The target is a response regulatory domain-containing protein from Methylobacteriaceae.

Target sequence: MTDAPNAKTALVVEDEMLFRLEVRDLLEAEGYAVVEAGNAAQALERLDEGVVLVVTDVRMPGSMDGLALAREVTRRRTDVAVVVVSAQMTPRPGDLPEHVPFVERPFLEKGFHAALDRAEAARTTRR

Starting minibinder sequence: SIFNYLKVLFGGPIPDPDYDPGKFARKQLKRILKVISKEQLKEALKDFLKRIEENPELVKPGMKEEVKKIVKEIIKEL

Backbone model:
Amino acid sequence: MTDAPNAKTALVVEDEMLFRLEVRDLLEAEGYAVVEAGNAAQALERLDEGVVLVVTDVRMPGSMDGLALAREVTRRRTDVAVVVVSAQMTPRPGDLPEHVPFVERPFLEKGFHAALDRAEAARTTRR
Amino acid sequence: SIFNYLKVLFGGPIPDPDYDPGKFARKQLKRILKVISKEQLKEALKDFLKRIEENPELVKPGMKEEVKKIVKEIIKEL
Repeated sequence: MTDAPNAKTALVVEDEMLFRLEVRDLLEAEGYAVVEAGNAAQALERLDEGVVLVVTDVRMPGSMDGLALAREVTRRRTDVAVVVVSAQMTPRPGDLPEHVPFVERPFLEKGFHAALDRAEAARTTRR
Repeated sequence: SIFNYLKVLFGGPIPDPDYDPGKFARKQLKRILKVISKEQLKEALKDFLKRIEENPELVKPGMKEEVKKIVKEIIKEL
């Protein structure tokens, strides 16, 4: 019997440690191995073949924000689910790829899980 | 920053009508105590309490007294 479980990798993109920890804990509880990035450039460097989920905050230092990152990940990897998280900002129509869910802070765990389900459904359809 | 985290925690929209802000805050603050000390959190909470008095906009309208009560209780628990 060789059915050893393989961790699914989620990439969490957030420059503020305390917000990053929140998402990390929730994703680990869902069985993800978590890789962290503090900005979009680092996220793209760490977007390895094992990554199946990207959760990104909208506001980050650097030349690319989380909306732009969500678009770039979607363009590069149709096999990766994307969730965008933000405080104080609601994306306008067209700011995000179709079916990339947005979650506003603060959020309950069930709201975050619903967004994960939506992103996963979209990923499966695009594959 | 700890201050920015507290601002989002206490100043954001209510996610659910059954939302208990005291219970929610305690859960979130317990999580961050994995990476900051009780002394750091206590100092940040005391500073946040002062800033609410100076700038009521840090919390939702009508929530100032409830947030102050919750923060004071958490400081005592630390």

All structures and binding outcomes here come from computation, not from measurement.

## Candidate 1

How does V8P/F24N compare with the starting design?

Prediction: It ranks far lower, with no reliable placement on the target. In the starting binder, V8 in helix 1 rests against target F19, A87 and R105, while F24 in helix 2 covers target P106 and L108. Proline tends to disrupt helices and asparagine offers little nonpolar surface, so either edit could be responsible. The starting sequence remains the working design.

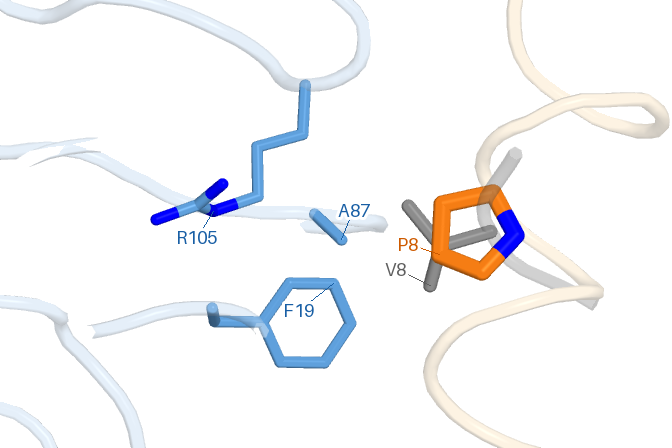
V8P overlaid on the earlier design's pose, with the old side chain gray, the new one orange and target F19, A87 and R105 blue. Only one of the repeated predictions is pictured each time, with dashes for its possible hydrogen bonds; some don't hold up in repeat predictions, and the text doesn't count them.

## Candidate 2

What does Y5W/V8A/P13K do?

Prediction: It ranks lower and is dropped. In helix 1, tryptophan keeps Y5's contacts with target L18 and F19 and adds a hydrogen bond to target E22. Alanine at position 8 still meets target F19 but falls short of A87 and R105, a loss that may outweigh that gain. Loop position 13 only grazes the target with either side chain.

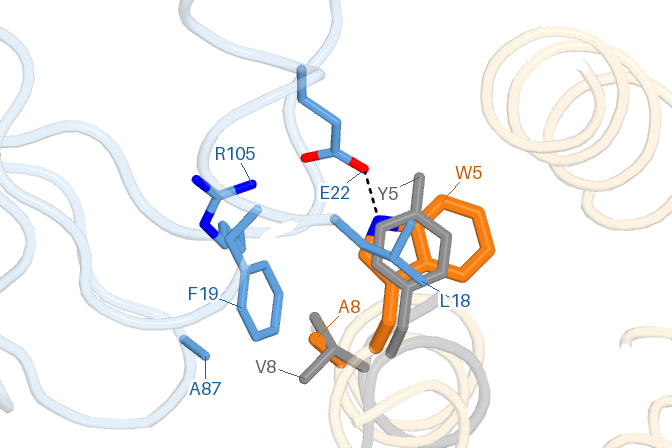
V8A and Y5W beside target L18, F19, E22, A87 and R105.

## Candidate 3

How does V8A/F24I fare?

Prediction: This pair ranks lower, leaving the working design unchanged. Alanine again gives up target A87 and R105, and isoleucine keeps target L108 but loses P106. Binder Q28 gains a hydrogen bond to target E22, while binder D16 loses its salt bridge to target K110. Both new side chains are smaller, and thinner coverage of the target is a plausible cause.

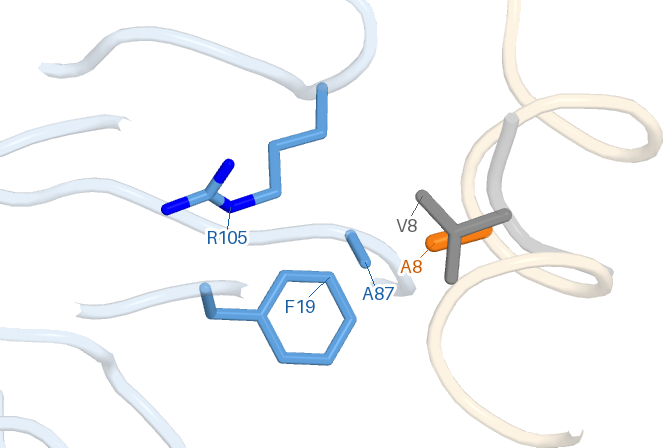
V8A with target F19, A87 and R105.

## Candidate 4

What follows from I2W/R31F?

Prediction: The design ranks far lower and is set aside. Tryptophan in helix 1 makes fuller contact with target L18 than I2 does. In helix 2, however, phenylalanine lies against target E22 and D25 without R31's salt bridge to D25 or its contact with L21. An uncharged ring probably suits this acidic patch poorly. Binder Q28 gains a hydrogen bond to target E22, but binder N4 loses its bond to target E16 and binder P15 leaves target L108.

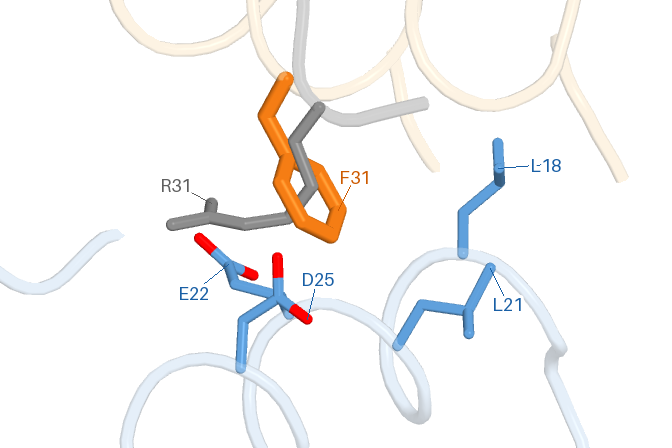
R31F with target L18, L21, E22 and D25.

## Candidate 5

Where does F24L/K27R/Q28R rank?

Prediction: It ranks higher and becomes the working design. All three edits lie in helix 2. Q28 hardly reaches target E22, whereas arginine forms salt bridges with target E22 and E109 and a hydrogen bond to the backbone of target F107. R27 preserves the lysine's salt bridge to target E109, and L24 retains target P106 but not L108. The long, positive R28 is the likeliest source of the gain, although the edits are not separated here.

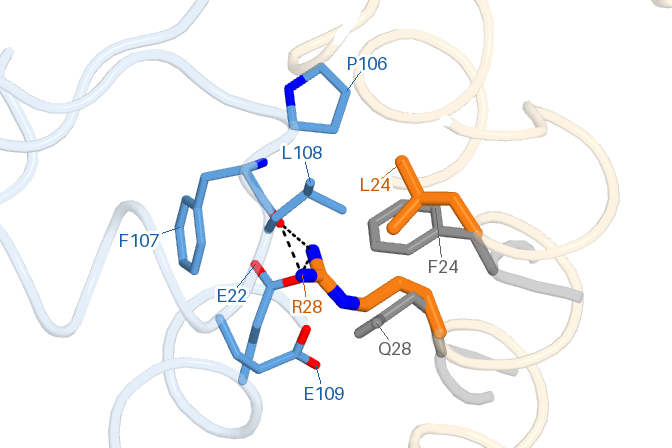
F24L and Q28R among target E22, P106, F107, L108 and E109.

## Candidate 6

What happens with Y5W/G12E?

Prediction: The candidate ranks far lower, its position on the target is uncertain, and it is discarded. Binder Y5 normally lies against target L18 and F19, while loop residue G12 skims target Q88, R105 and P106. Candidate 2 still docks with W5, which casts suspicion on G12E. The loop may need glycine's flexibility or small size.

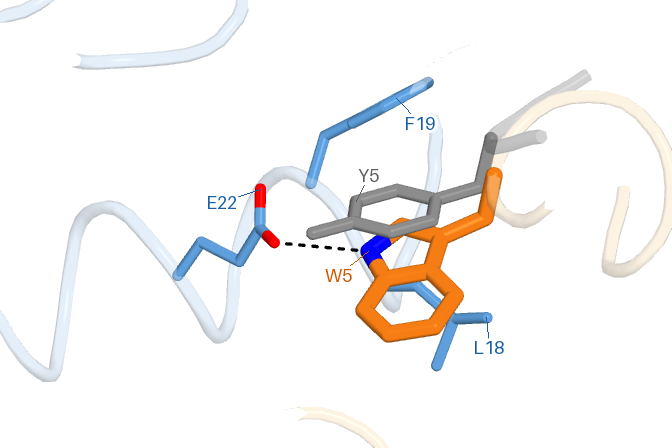
Y5W near target L18, F19 and E22.

## Candidate 7

How does the binder respond to Y5I/G11S?

Prediction: It ranks far lower, with no dependable binding arrangement, so neither edit is kept. Isoleucine removes the ring that meets target L18 and F19. At the end of helix 1, G11 makes a backbone hydrogen bond to target Q88, possibly in a conformation that serine adopts less easily. Either change could explain the result.

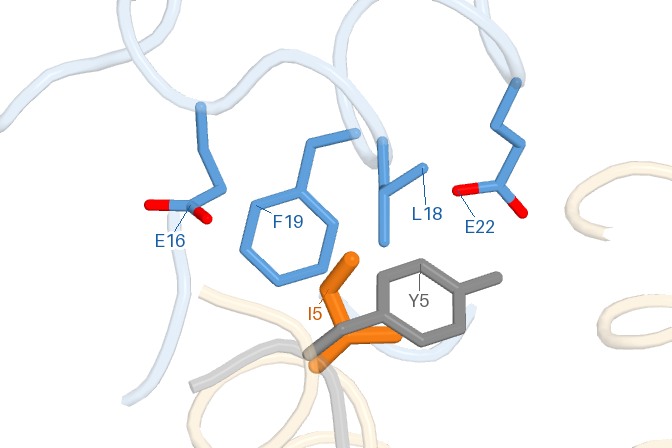
Y5I near target E16, L18, F19 and E22.

## Candidate 8

What is the effect of I32F/Q40E?

Prediction: The pair ranks higher and joins the working design. In helix 2, I32 contacts target L18, while the larger phenylalanine spans both L18 and L21. Position 40, in helix 3, has no lasting target contact before or after. Some contacts fade: binder Y19 with target L108, binder L24 with target P106, and binder R31 with target L21. Better coverage of the two leucines probably helps, though an indirect effect of E40 cannot be excluded.

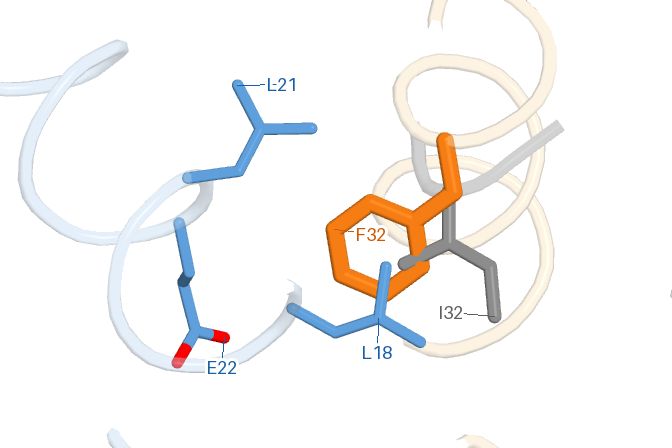
I32F with target L18, L21 and E22.

## Candidate 9

How does Y5W/F32M compare?

Prediction: It ranks lower and is not adopted. In the current working design, Y5 also touches target E22 and hydrogen-bonds to it, but tryptophan keeps only target L18 and F19. Methionine at position 32 holds target L18 and lets go of L21. Each edit removes an interaction, so both may contribute.

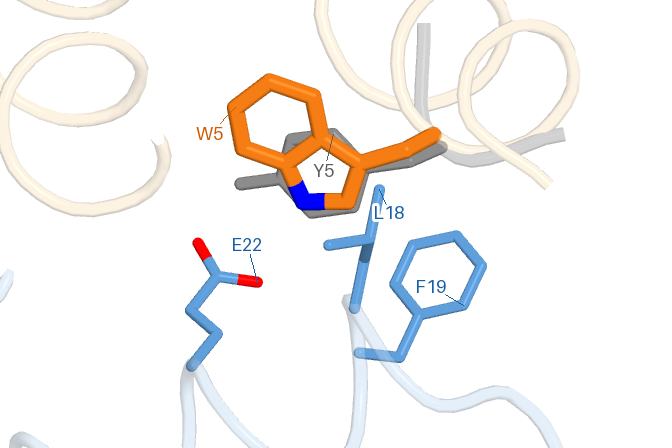
Y5W alongside target L18, F19 and E22.

## Candidate 10

What comes of L9K/Y19N/F32M?

Prediction: This combination ranks far lower, has no trustworthy docked structure and is dropped. Binder L9 in helix 1 only brushes target P106, and binder Y19 in the loop brushes P106 and L108. Candidate 9 still docks with M32, so the two polar replacements may be disturbing the binder's own fold, adding to the loss of the ring that spans target L18 and L21.

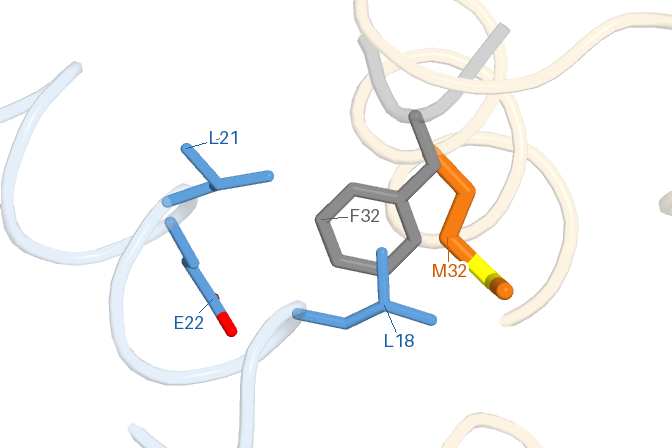
F32M near target L18, L21 and E22.

## Candidate 11

Where does L9E/L24F/R28Q land?

Prediction: It ranks lower, and the working design stands. Glutamine 28 hydrogen-bonds to target E22 but forfeits arginine's salt bridges and its bond to the target F107 backbone. Binder E9 meets target F19 and pairs with R105, yet sits near the like-charged E22. Position 24 trades target L108 for P106. Elsewhere, binder I14 gains target P106, F107 and L108, while binder Y5 loses target E22 and binder P13 loses target E104. Poorer charge matching around E22 plausibly outweighs the gains.

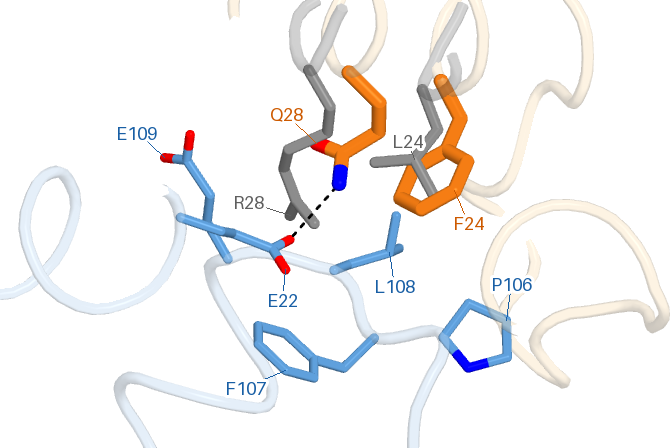
R28Q and L24F with target E22, P106, F107, L108 and E109.

## Candidate 12

What does S1E/R28E do?

Prediction: The design ranks far lower, and both edits are discarded. Glutamate 28 puts a negative charge beside target E22, probably turning attraction into repulsion, and the links to target E109 and F107 disappear. At the binder's N-terminus, E1 loses serine's backbone hydrogen bond to target E16. Binder F32 also slips off target L21, and new contacts from binder Y19 and R31 apparently fail to compensate.

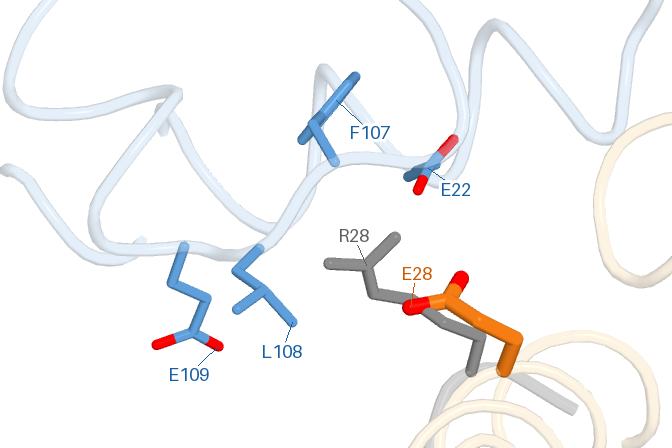
R28E facing target E22, F107, L108 and E109.

## Candidate 13

How does L9A/P13S perform?

Prediction: It ranks far lower and goes no further. Position 9 just skims target P106 as either leucine or alanine. In the loop, serine loses proline's contact with target E104 and only grazes R105 and P106. These small contact changes do not explain so large a fall; the binder may be losing internal support.

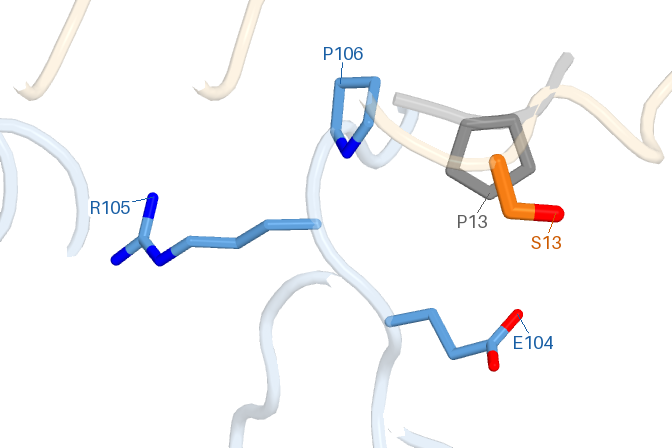
P13S near target E104, R105 and P106.

## Candidate 14

What is the result of V8W/F32Y?

Prediction: The pair ranks far lower, with no clear docking position, and is left behind. Tryptophan may be too bulky for the space V8 fills among target F19, A87 and R105. Tyrosine adds a polar hydroxyl to the ring that faces the nonpolar target L18 and L21. Their separate effects are unknown.

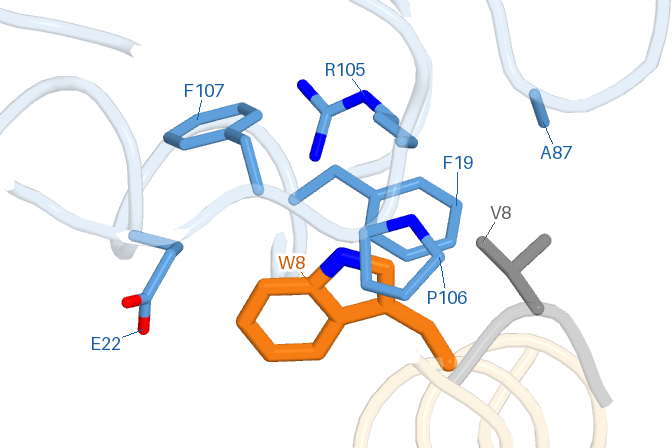
V8W among target F19, E22, A87, R105, P106 and F107.

## Candidate 15

What happens with Y5D/L24Y?

Prediction: It ranks far lower and yields no convincing complex, so the working design is retained. Aspartate removes the ring against target L18 and F19 and would bring a negative charge near target E22, a likely mismatch. Tyrosine adds bulk and polarity where binder L24 meets target L108, and may share the responsibility.

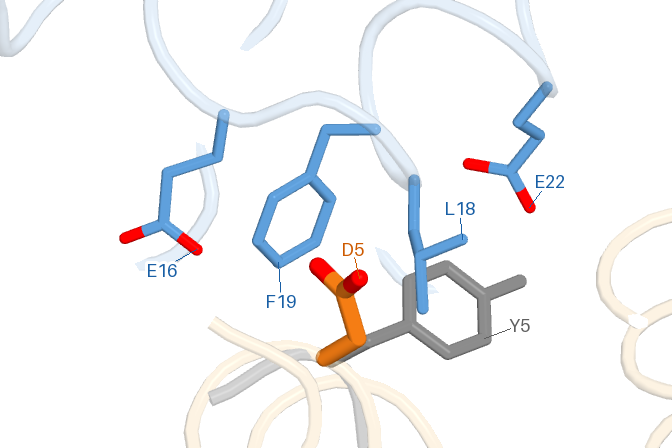
Y5D overlaid on the earlier design's pose, near target E16, L18, F19 and E22.

## Candidate 16

How does P13H/V67I compare?

Prediction: It ranks higher and takes over as the working design. Histidine gives up proline's contact with target E104 and only brushes P106, but the neighbouring binder I14 now settles against target P106, F107 and L108. Position 67, in helix 4, makes no steady contact with the target in either form. A shifted loop or a better-filled binder core could account for the gain, and neither edit is tested alone.

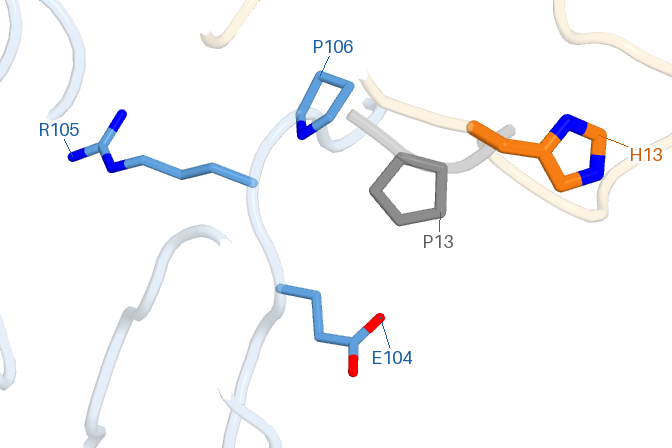
P13H near target E104, R105 and P106.

## Candidate 17

Where does Y5W/R28K/F32M rank?

Prediction: It ranks far lower and is not kept. Lysine 28 preserves the salt bridge to target E22 and the bond to the target F107 backbone, but misses E109. As in candidate 9, W5 loses target E22 and M32 loses target L21; binder I2 also leaves target L18. The steeper fall here suggests that positive charge alone does not replace arginine's broad, branched tip, although the two candidates start from different working designs.

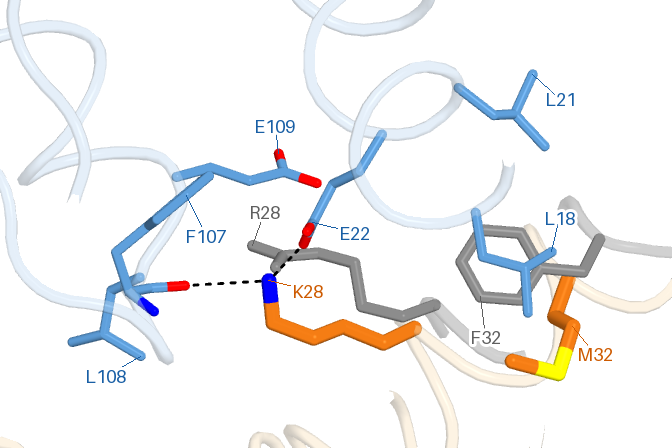
R28K and F32M with target L18, L21, E22, F107, L108 and E109.

## The resulting design

Candidate 16 is the best overall. It carries P13H/F24L/K27R/Q28R/I32F/Q40E/V67I, ranks far higher than the starting design and has a confidently predicted interface.

Final sequence: SIFNYLKVLFGGHIPDPDYDPGKLARRRLKRFLKVISKEELKEALKDFLKRIEENPELVKPGMKEEIKKIVKEIIKEL

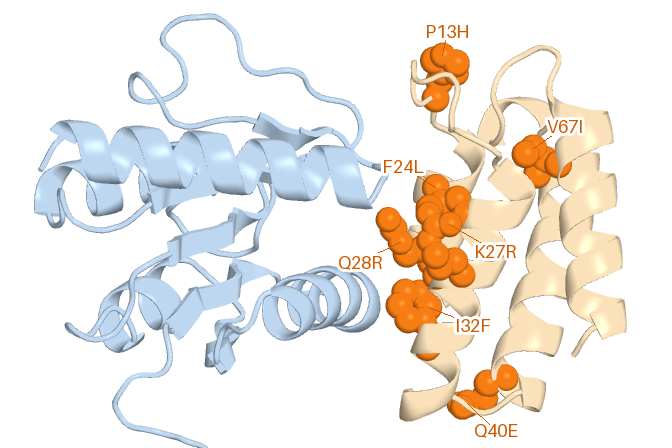
The whole final complex, with the target pale blue, the binder pale orange and the side chains that differ from the start as orange spheres.

## What this target wants

The predictions favor nonpolar cover for target L18, F19 and L21. On the binder, that means tyrosine at 5, which also hydrogen-bonds to target E22, and phenylalanine at 32 to span both leucines, supported by I2 and V35. Compact valine at 8 fits among target F19, A87 and R105, and binder I14 covers target P106, F107 and L108.

They also favor positive charge along helix 2. Arginine at 28 links target E22, E109 and the F107 backbone, binder R27 pairs with target E109, and binder R31 and K34 pair with target D25. Binder D16 and D18 supply negative partners for target K110, while binder S1 and N4 hydrogen-bond to target E16.

Because edits always come in groups, the cautions are inferences. The predictions argue against acidic residues near target E22, removing the charge at binder position 31, replacing Y5 or R28, and putting alanine, proline or tryptophan at 8. Binder L9, G11 and G12 also seem best preserved, since every candidate that alters them ranks lower or far lower despite their modest contact with the target.